Designing a nanobody against a bacterial transmembrane protein

This site poses a problem of mixed chemistry. Lysine and arginine side chains lie among aromatic rings, aliphatic patches and exposed backbone, so a binder must accommodate positive charge and cover oily surface without stranding polar groups. The target is a bacterial transmembrane protein, possibly just one domain of it, and the binder is a nanobody with three variable loops, CDR1 to CDR3.

Target sequence: METAESILAFWFGADSDDARTAEQKKQLWWAKDSAADQEISTRFSACTAAAAQGALDEWRADPRGLLALILLTDQFPRNMYRGLPASFSFDAQALRWCKQALEQGDDHRLRPIERVFLYLPLEHSESLADQEQAVELFQQLCNEVPADQQAVFAGFRDFAIRHRDIIARFGRFPHRNAILGRTSTADEQAFLQTAGSSF

Starting nanobody: QVQLVESGGGLVQAGGSLRLSCAASGSISSDSDRGWYRQAPGKQRDFLAVIRDSGLIFYADSVKGRFTISRDNAKNTAYLQMNSLKVEDTAVYYCAALQNGYDAWDYWGQGTQVTVSS

A model of the two together, with the target as the first chain:
Amino acid sequence: METAESILAFWFGADSDDARTAEQKKQLWWAKDSAADQEISTRFSACTAAAAQGALDEWRADPRGLLALILLTDQFPRNMYRGLPASFSFDAQALRWCKQALEQGDDHRLRPIERVFLYLPLEHSESLADQEQAVELFQQLCNEVPADQQAVFAGFRDFAIRHRDIIARFGRFPHRNAILGRTSTADEQAFLQTAGSSF
Amino acid sequence: QVQLVESGGGLVQAGGSLRLSCAASGSISSDSDRGWYRQAPGKQRDFLAVIRDSGLIFYADSVKGRFTISRDNAKNTAYLQMNSLKVEDTAVYYCAALQNGYDAWDYWGQGTQVTVSS
């Protein structure tokens, strides 16, 4: 049986240095990696289903359990269902747990690198208000980390800003249109031809 | 340069079958995931099927049991076998490949028309 701690160990590893963690995990986190996608599907698909059905709600009682629930619903579906509408099917639940964590101050009880993933449901939201909150939180995180960590966290902030700018412009993420079966506008089609339009 | 090319579209009577092919250029890895979508006139583009480099397959409920996706890695080609075709299957069919994608398909074909007549 997978646990909140086994999920966190998988995603973050054992290194207590956040910048080293980000370097060690960049392939898992930001690249298409078929072996990782298959491992996530094999190990955690039942946990994602259980989380979505409320069977793991007791994990909300502490910040690390809540983060594991967010990973199960925000990150792992993107690995398991890459290119499919199901990639995004759990986003609303992840967003609710993100907002719960923020309301309770739980983010301040996590490592800075863990907070990045706690906040990602806001960055994935097609609400401008949520996007503005994400940018603010990533900026605050940048201000809080030691100087030798700041370049890494400025990178995360810059991605949050890019996400916000897209929502401010279009009200949604055009790169999801094909996956979700949404018709792109002429302006969105032009945008989709540019480098970095899907990050 | 066109990197995915669909073929095998055309006119077919209801109840019939067609096999679509999607050939990829060498710049698209034979290890990429391959998918099929379609877009009927006046409708949104619909997901149909994906086959992963691992061989894992997913289908949309609307085509499960009638359509079969497959791949031949030696030819860098994906296929969509469409059986028991209905008039409502009339659409432009697009193939896609996901190689390095971050929340998106990396490559799309130009599409091939399938028309199912009654």

All structures and binding effects here come from computer modelling, not experiment. Numbering runs sequentially along each chain rather than following an antibody scheme. Every mutation is in the nanobody, and each variant is built on and compared with the reference, the best design so far.

Variant 1. Problem: What do leucine 98 to glutamate and glutamine 99 to tryptophan do in CDR3? Solution: The pair is predicted to impair binding. In the reference, Leu98 rests against target Lys32 and Arg82, while Gln99 only grazes Lys32. The variant has no reliable pose, but lost nonpolar contact with those long side chains or crowding by tryptophan could be responsible.

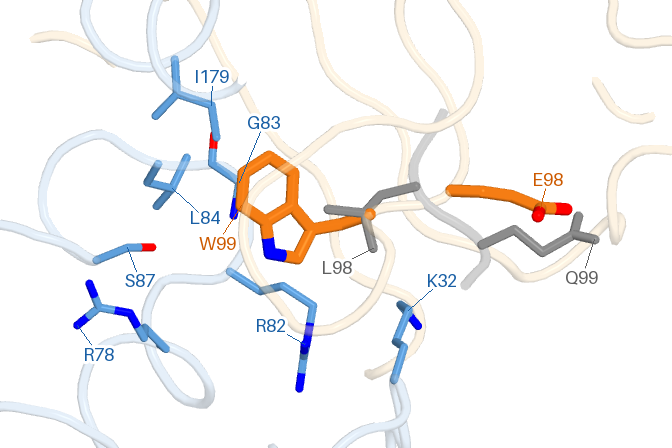
Leucine 98 to glutamate and glutamine 99 to tryptophan, overlaid on the earlier pose near target Lys32 and Arg82, with old side chains gray, new ones orange and target residues blue. Throughout, dashed lines are the polar contacts of just the one model drawn; only those that persist from model to model count as bonds in the text.

Variant 2. Problem: How do serine 54 to arginine and phenylalanine 58 to valine in CDR2 fare with leucine 98 to valine? Solution: They are predicted to impair binding severely. Ser54 lies at the edge by target Gln38, and Phe58 covers target Tyr81 and Leu84. Two hydrophobic side chains shrink while a positive charge is added near a basic site, but with no dependable pose the cause stays open.

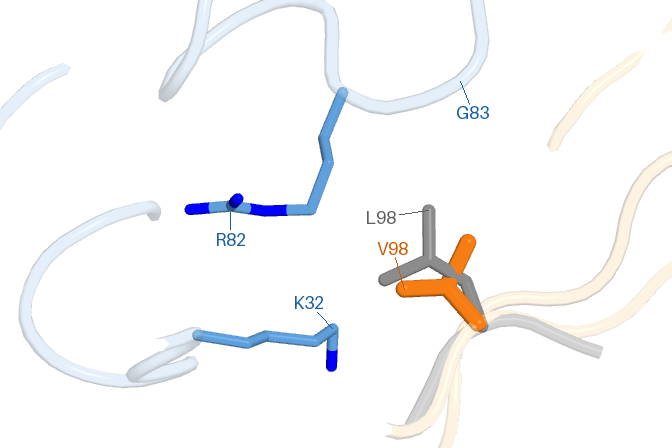
Leucine 98 to valine beside target Lys32, Arg82 and Gly83.

Variant 3. Problem: What follows from aspartate 53 to threonine, leucine 98 to phenylalanine and tyrosine 102 to histidine? Solution: The prediction is impaired binding. All three alter existing contacts, including Asp53's hydrogen bond to target Ser34 and Tyr102's packing against target Trp30. The model cannot place the variant with confidence, and no one mutation can be blamed.

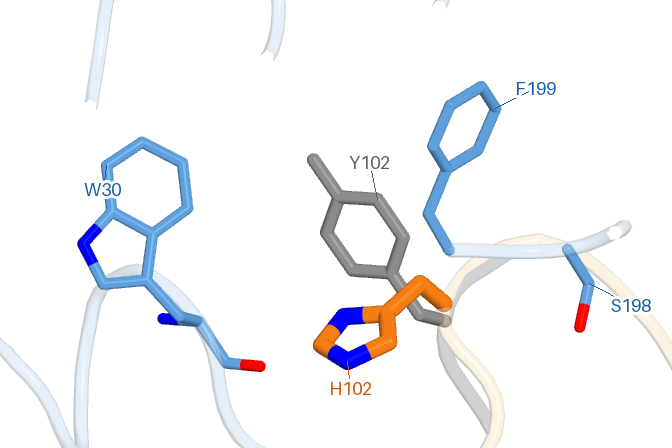
Tyrosine 102 to histidine near target Trp30, Ser198 and Phe199.

Variant 4. Problem: What does serine 54 to aspartate do alone? Solution: Predicted binding is essentially unchanged. Either residue only brushes target Gln38. Elsewhere, Asp33 and Asp53 gain salt bridges to target Arg82 and Lys32, respectively. However, Val50 leaves target Leu84, and Arg52 loses its hydrogen bond to Arg82's backbone and sits near its like charge. Gains and losses may cancel.

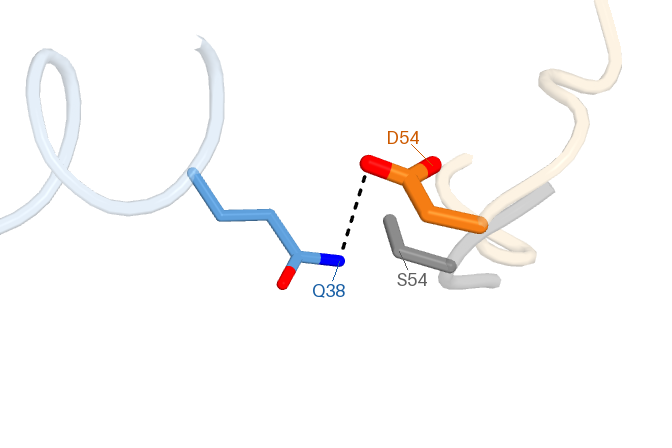
Serine 54 to aspartate next to target Gln38.

Variant 5. Problem: What about phenylalanine 58 to leucine? Solution: It is predicted to leave binding about the same. Leucine keeps no steady hold on target Tyr81 or Leu84, while Asp53 gains a salt bridge to target Lys32. The ring appears dispensable, though the new bridge may compensate.

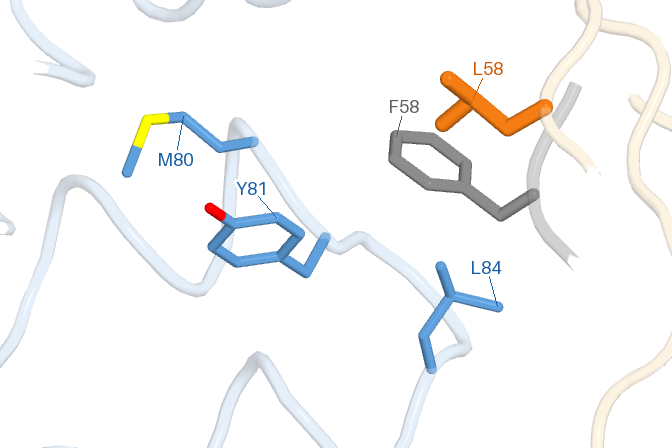
Phenylalanine 58 to leucine near target Met80, Tyr81 and Leu84.

Variant 6. Problem: What comes of aspartate 33 to glutamate in CDR1, with tyrosine 102 to phenylalanine and aspartate 103 to phenylalanine? Solution: A large impairment of binding is predicted. In the reference, Asp33 pairs with target Lys32, and Asp103 pairs with target Arg78 while touching target Phe88. One acid is lengthened and the other removed, which may upset both pairings, but no credible pose emerges to check this.

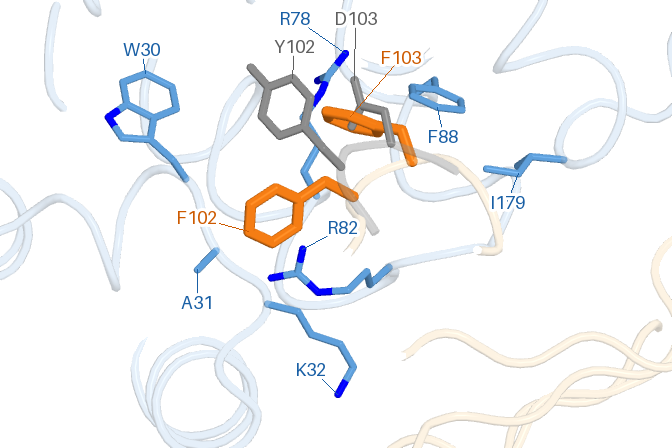
Tyrosine 102 to phenylalanine and aspartate 103 to phenylalanine, overlaid on the earlier pose near target Trp30, Arg78 and Phe88.

Variant 7. Problem: How does CDR3 respond to glutamine 99 to glutamate, tyrosine 102 to leucine and alanine 104 to serine? Solution: The trio is predicted to improve binding and becomes the reference. Leu102 retains the contact with target Trp30 and adds target Ala31, suggesting a better nonpolar fit. Position 99 still only grazes target Lys32, and position 104 only skims target His175, Ile179 and Ser198. This variant alone cannot divide the credit.

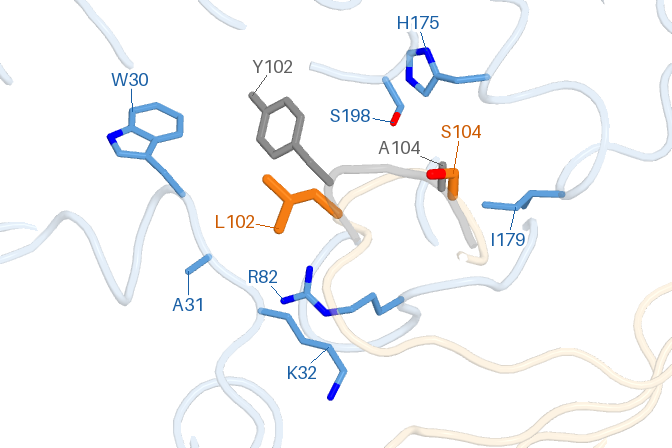
Tyrosine 102 to leucine and alanine 104 to serine near target Trp30, Ala31 and His175.

Variant 8. Problem: What is the effect of aspartate 33 to serine with leucine 98 to glutamine? Solution: Together they are predicted to impair binding sharply. Serine cannot form the salt bridge to target Lys32, and glutamine puts a polar amide where leucine meets that same lysine. Weakening both contacts is a plausible cause, although the pose is too uncertain to confirm it.

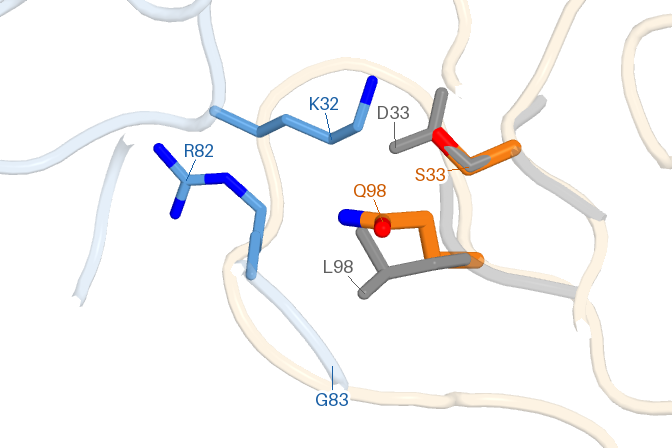
Leucine 98 to glutamine and aspartate 33 to serine, overlaid on the earlier pose by target Lys32 and Arg82.

Variant 9. Problem: What happens with serine 104 to tyrosine and tryptophan 105 to serine? Solution: Predicted binding is greatly impaired, with no trustworthy pose. Trp105 lies against target Gly83 and Ile179 and hydrogen-bonds to the glycine's backbone. Serine probably leaves that space empty, and tyrosine may crowd the neighbouring position.

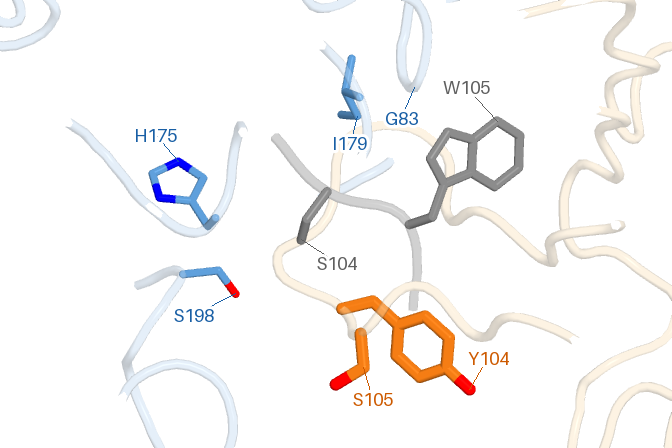
Serine 104 to tyrosine and tryptophan 105 to serine, overlaid on the earlier pose near target Gly83 and Ile179.

Variant 10. Problem: What does asparagine 100 to aspartate do in CDR3? Solution: No real change in binding is predicted. Both residues make only glancing contact with target Lys32. An acid near a lysine seems to offer little when no salt bridge forms.

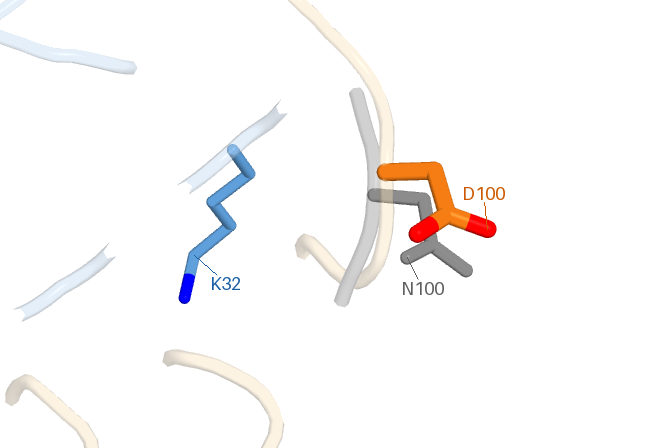
Asparagine 100 to aspartate beside target Lys32.

Variant 11. Problem: How do serine 104 to aspartate and tryptophan 105 to phenylalanine fare? Solution: They are predicted to impair binding heavily, and the model settles on no pose. Phenylalanine is aromatic but smaller, and lacks the ring NH that tryptophan can offer target Gly83. That loss may matter, though the new charge near target Ile179 could also contribute.

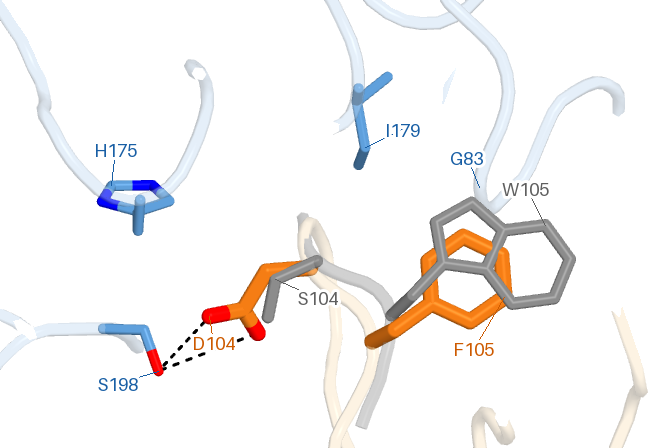
Tryptophan 105 to phenylalanine and serine 104 to aspartate near target Gly83, His175 and Ile179.

Variant 12. Problem: What follows from the reversions glutamate 99 to glutamine and serine 104 to alanine? Solution: Predicted binding holds steady. Both positions remain marginal, and Leu102's backbone gains a hydrogen bond to target Arg82. Leu102 is now the only difference from the start, so it probably accounts for the gain in variant 7. The reference keeps Glu99 and Ser104.

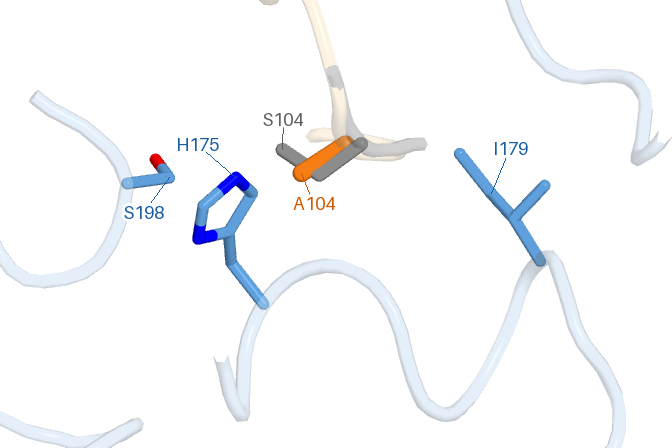
Serine 104 to alanine near target His175, Ile179 and Ser198.

Variant 13. Problem: How does CDR2 respond to isoleucine 57 to threonine and phenylalanine 58 to isoleucine? Solution: The pair is predicted to improve binding, and both carry forward into a new reference. Position 57 stays clear of the target, and Ile58 touches target Leu84, as Phe58 does in the outgoing reference. Elsewhere, framework Tyr37 gains contact with target Ile179, and Leu102's backbone bonds to target Arg82. The local contacts do not explain the gain, which may reflect subtly better seating.

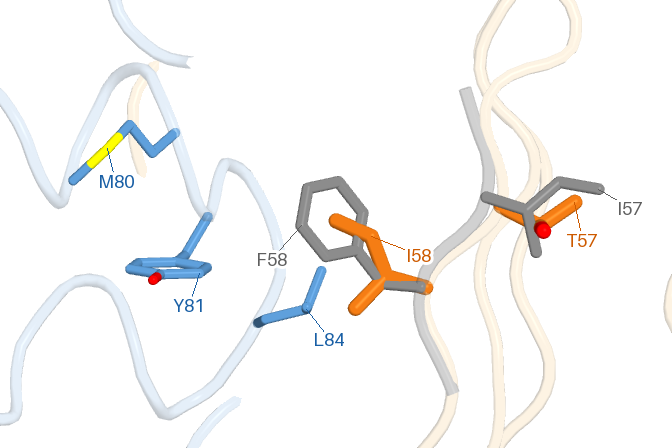
Phenylalanine 58 to isoleucine and isoleucine 57 to threonine near target Tyr81 and Leu84.

Variant 14. Problem: What comes of glycine 101 to tryptophan with leucine 102 to phenylalanine? Solution: The model predicts a major impairment of binding. Gly101 hardly meets the target, whereas Trp101 takes over Leu102's contacts with target Trp30, Ala31 and Arg82, and also covers Lys32. Phe102 moves to target Ser198 and Phe199. Asp33 and Asp53 add contacts with Lys32 too, so contacts are plentiful, but the rearranged loop may be strained.

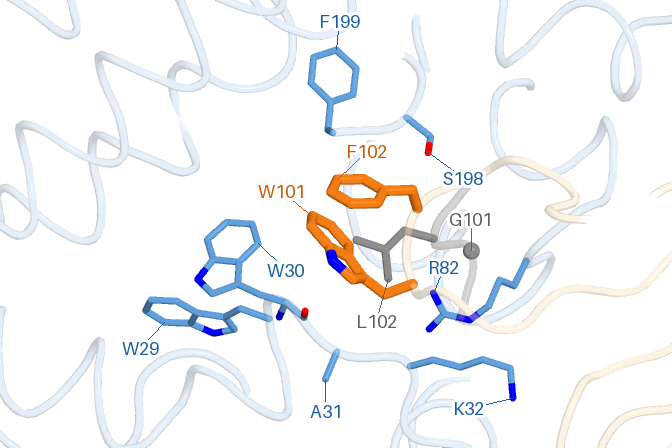
Leucine 102 to phenylalanine and glycine 101 to tryptophan near target Trp30, Ala31 and Phe199.

Variant 15. Problem: What do leucine 102 to valine and aspartate 103 to tyrosine do? Solution: Binding is predicted to stay roughly level. Val102 preserves leucine's contacts. In this reference, Asp103 touches target Phe88 and hydrogen-bonds to target His175. Tyr103 exchanges both for packing against target Phe199, apparently an even trade.

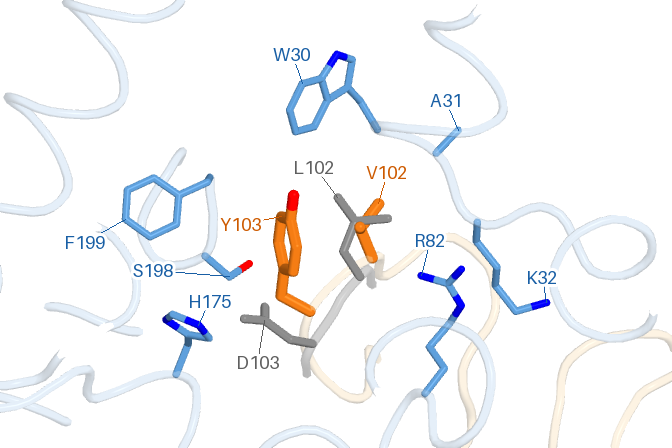
Leucine 102 to valine and aspartate 103 to tyrosine near target Trp30, His175 and Phe199.

Variant 16. Problem: What about isoleucine 58 to serine, leucine 102 to methionine and aspartate 103 to tyrosine? Solution: This set is predicted to impair binding markedly. Ser58 scarcely reaches target Leu84, Met102 keeps leucine's contacts, and Tyr103 now leans on target Arg78. Polar serine beside a hydrophobic patch is a suspect, but variant 5 tolerates lost contact there, so the explanation is incomplete.

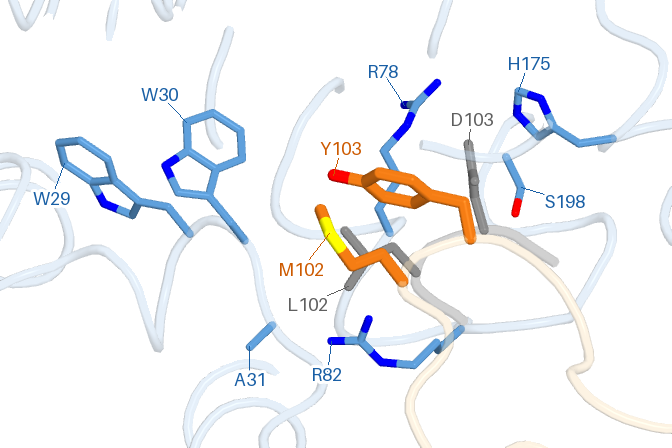
Leucine 102 to methionine and aspartate 103 to tyrosine near target Trp30, Arg78 and His175.

Variant 17. Problem: What results from aspartate 33 to tyrosine, glycine 101 to tyrosine and leucine 102 to valine? Solution: Predicted binding is strongly impaired, and the pose shifts. Tyr33 trades the salt bridge for packing on target Lys32, Ser34 and Arg82 and a hydrogen bond to target Asp37. Tyr101 meets target Ser198, and Val102 leaves target Trp30 and Ala31 for Phe199. Arg52 loses target Arg82, and Tyr37 loses target Ile179. Since variant 15 tolerates Val102, the bulky tyrosines are likelier causes.

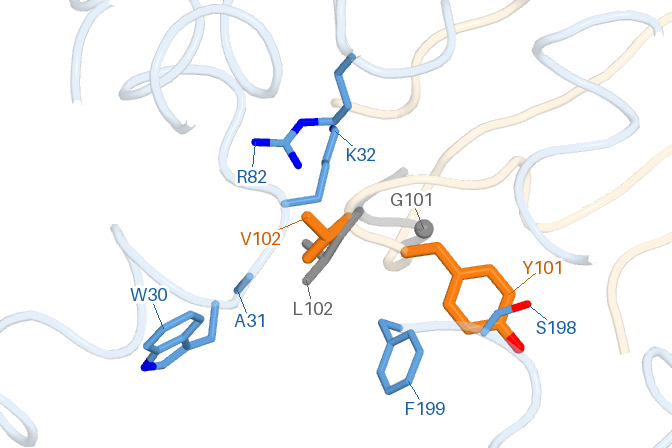
Leucine 102 to valine and glycine 101 to tyrosine near target Trp30, Ser198 and Phe199.

Variant 18. Problem: What does aspartate 103 to glutamate do? Solution: It is predicted to improve binding and becomes the reference. Glu103 keeps the contacts with target Phe88 and His175 and adds salt bridges to target Arg78 and Arg176. The extra methylene probably brings the carboxylate within reach of both. Arg52 also gains a hydrogen bond to the backbone of target Met80.

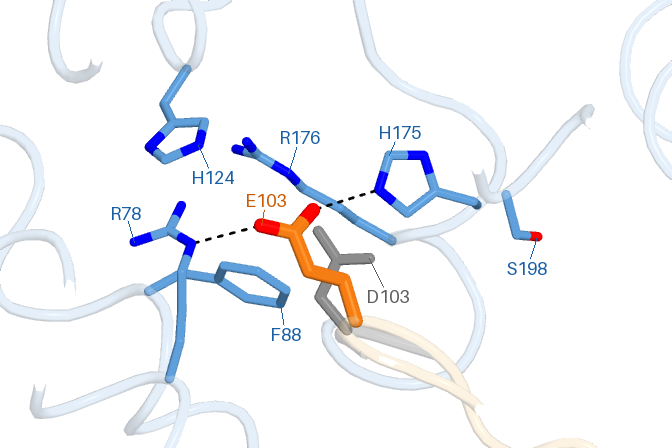
Aspartate 103 to glutamate among target Arg78, Phe88, His175 and Arg176.

Variant 18 is the best design overall, carrying Thr57, Ile58, Glu99, Leu102, Glu103 and Ser104. Its predicted binding is much better than the starting design's, with moderate confidence in the modelled interface.

Final nanobody: QVQLVESGGGLVQAGGSLRLSCAASGSISSDSDRGWYRQAPGKQRDFLAVIRDSGLTIYADSVKGRFTISRDNAKNTAYLQMNSLKVEDTAVYYCAALENGLESWDYWGQGTQVTVSS

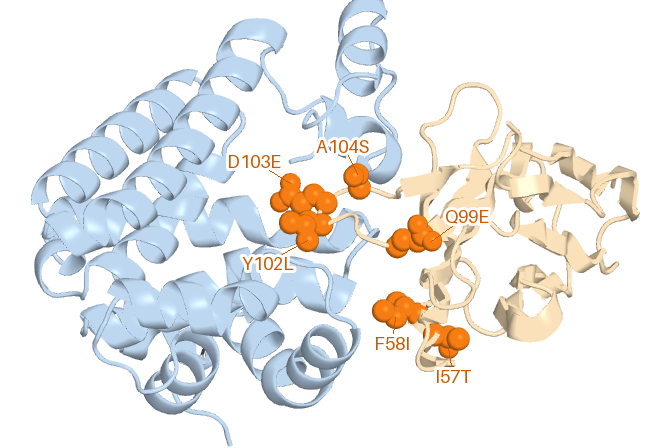
The whole final complex, with the target pale blue, the nanobody pale orange and side chains that differ from the start as orange spheres.

What does this target want? The predictions favor acids that reach their partners: Glu103 at target Arg78 and Arg176, and Asp33 at target Lys32. They favor aliphatic side chains at 102 against target Trp30 and Ala31, at 98 against target Lys32 and Arg82, and at 58 against target Leu84, with Trp105 over target Gly83 and Ile179. In support, Arg52 and Tyr37 hydrogen-bond to the target's backbone, Asp53 bonds to target Ser34, and Phe47 and Val50 cover target Leu84.

The predictions disfavor large rings in place of Gly101 and replacements of Asp33, Leu98 or Trp105, although these positions change only in combination with others. Extra acids at the margins, as at 54 and 100, bring no predicted gain.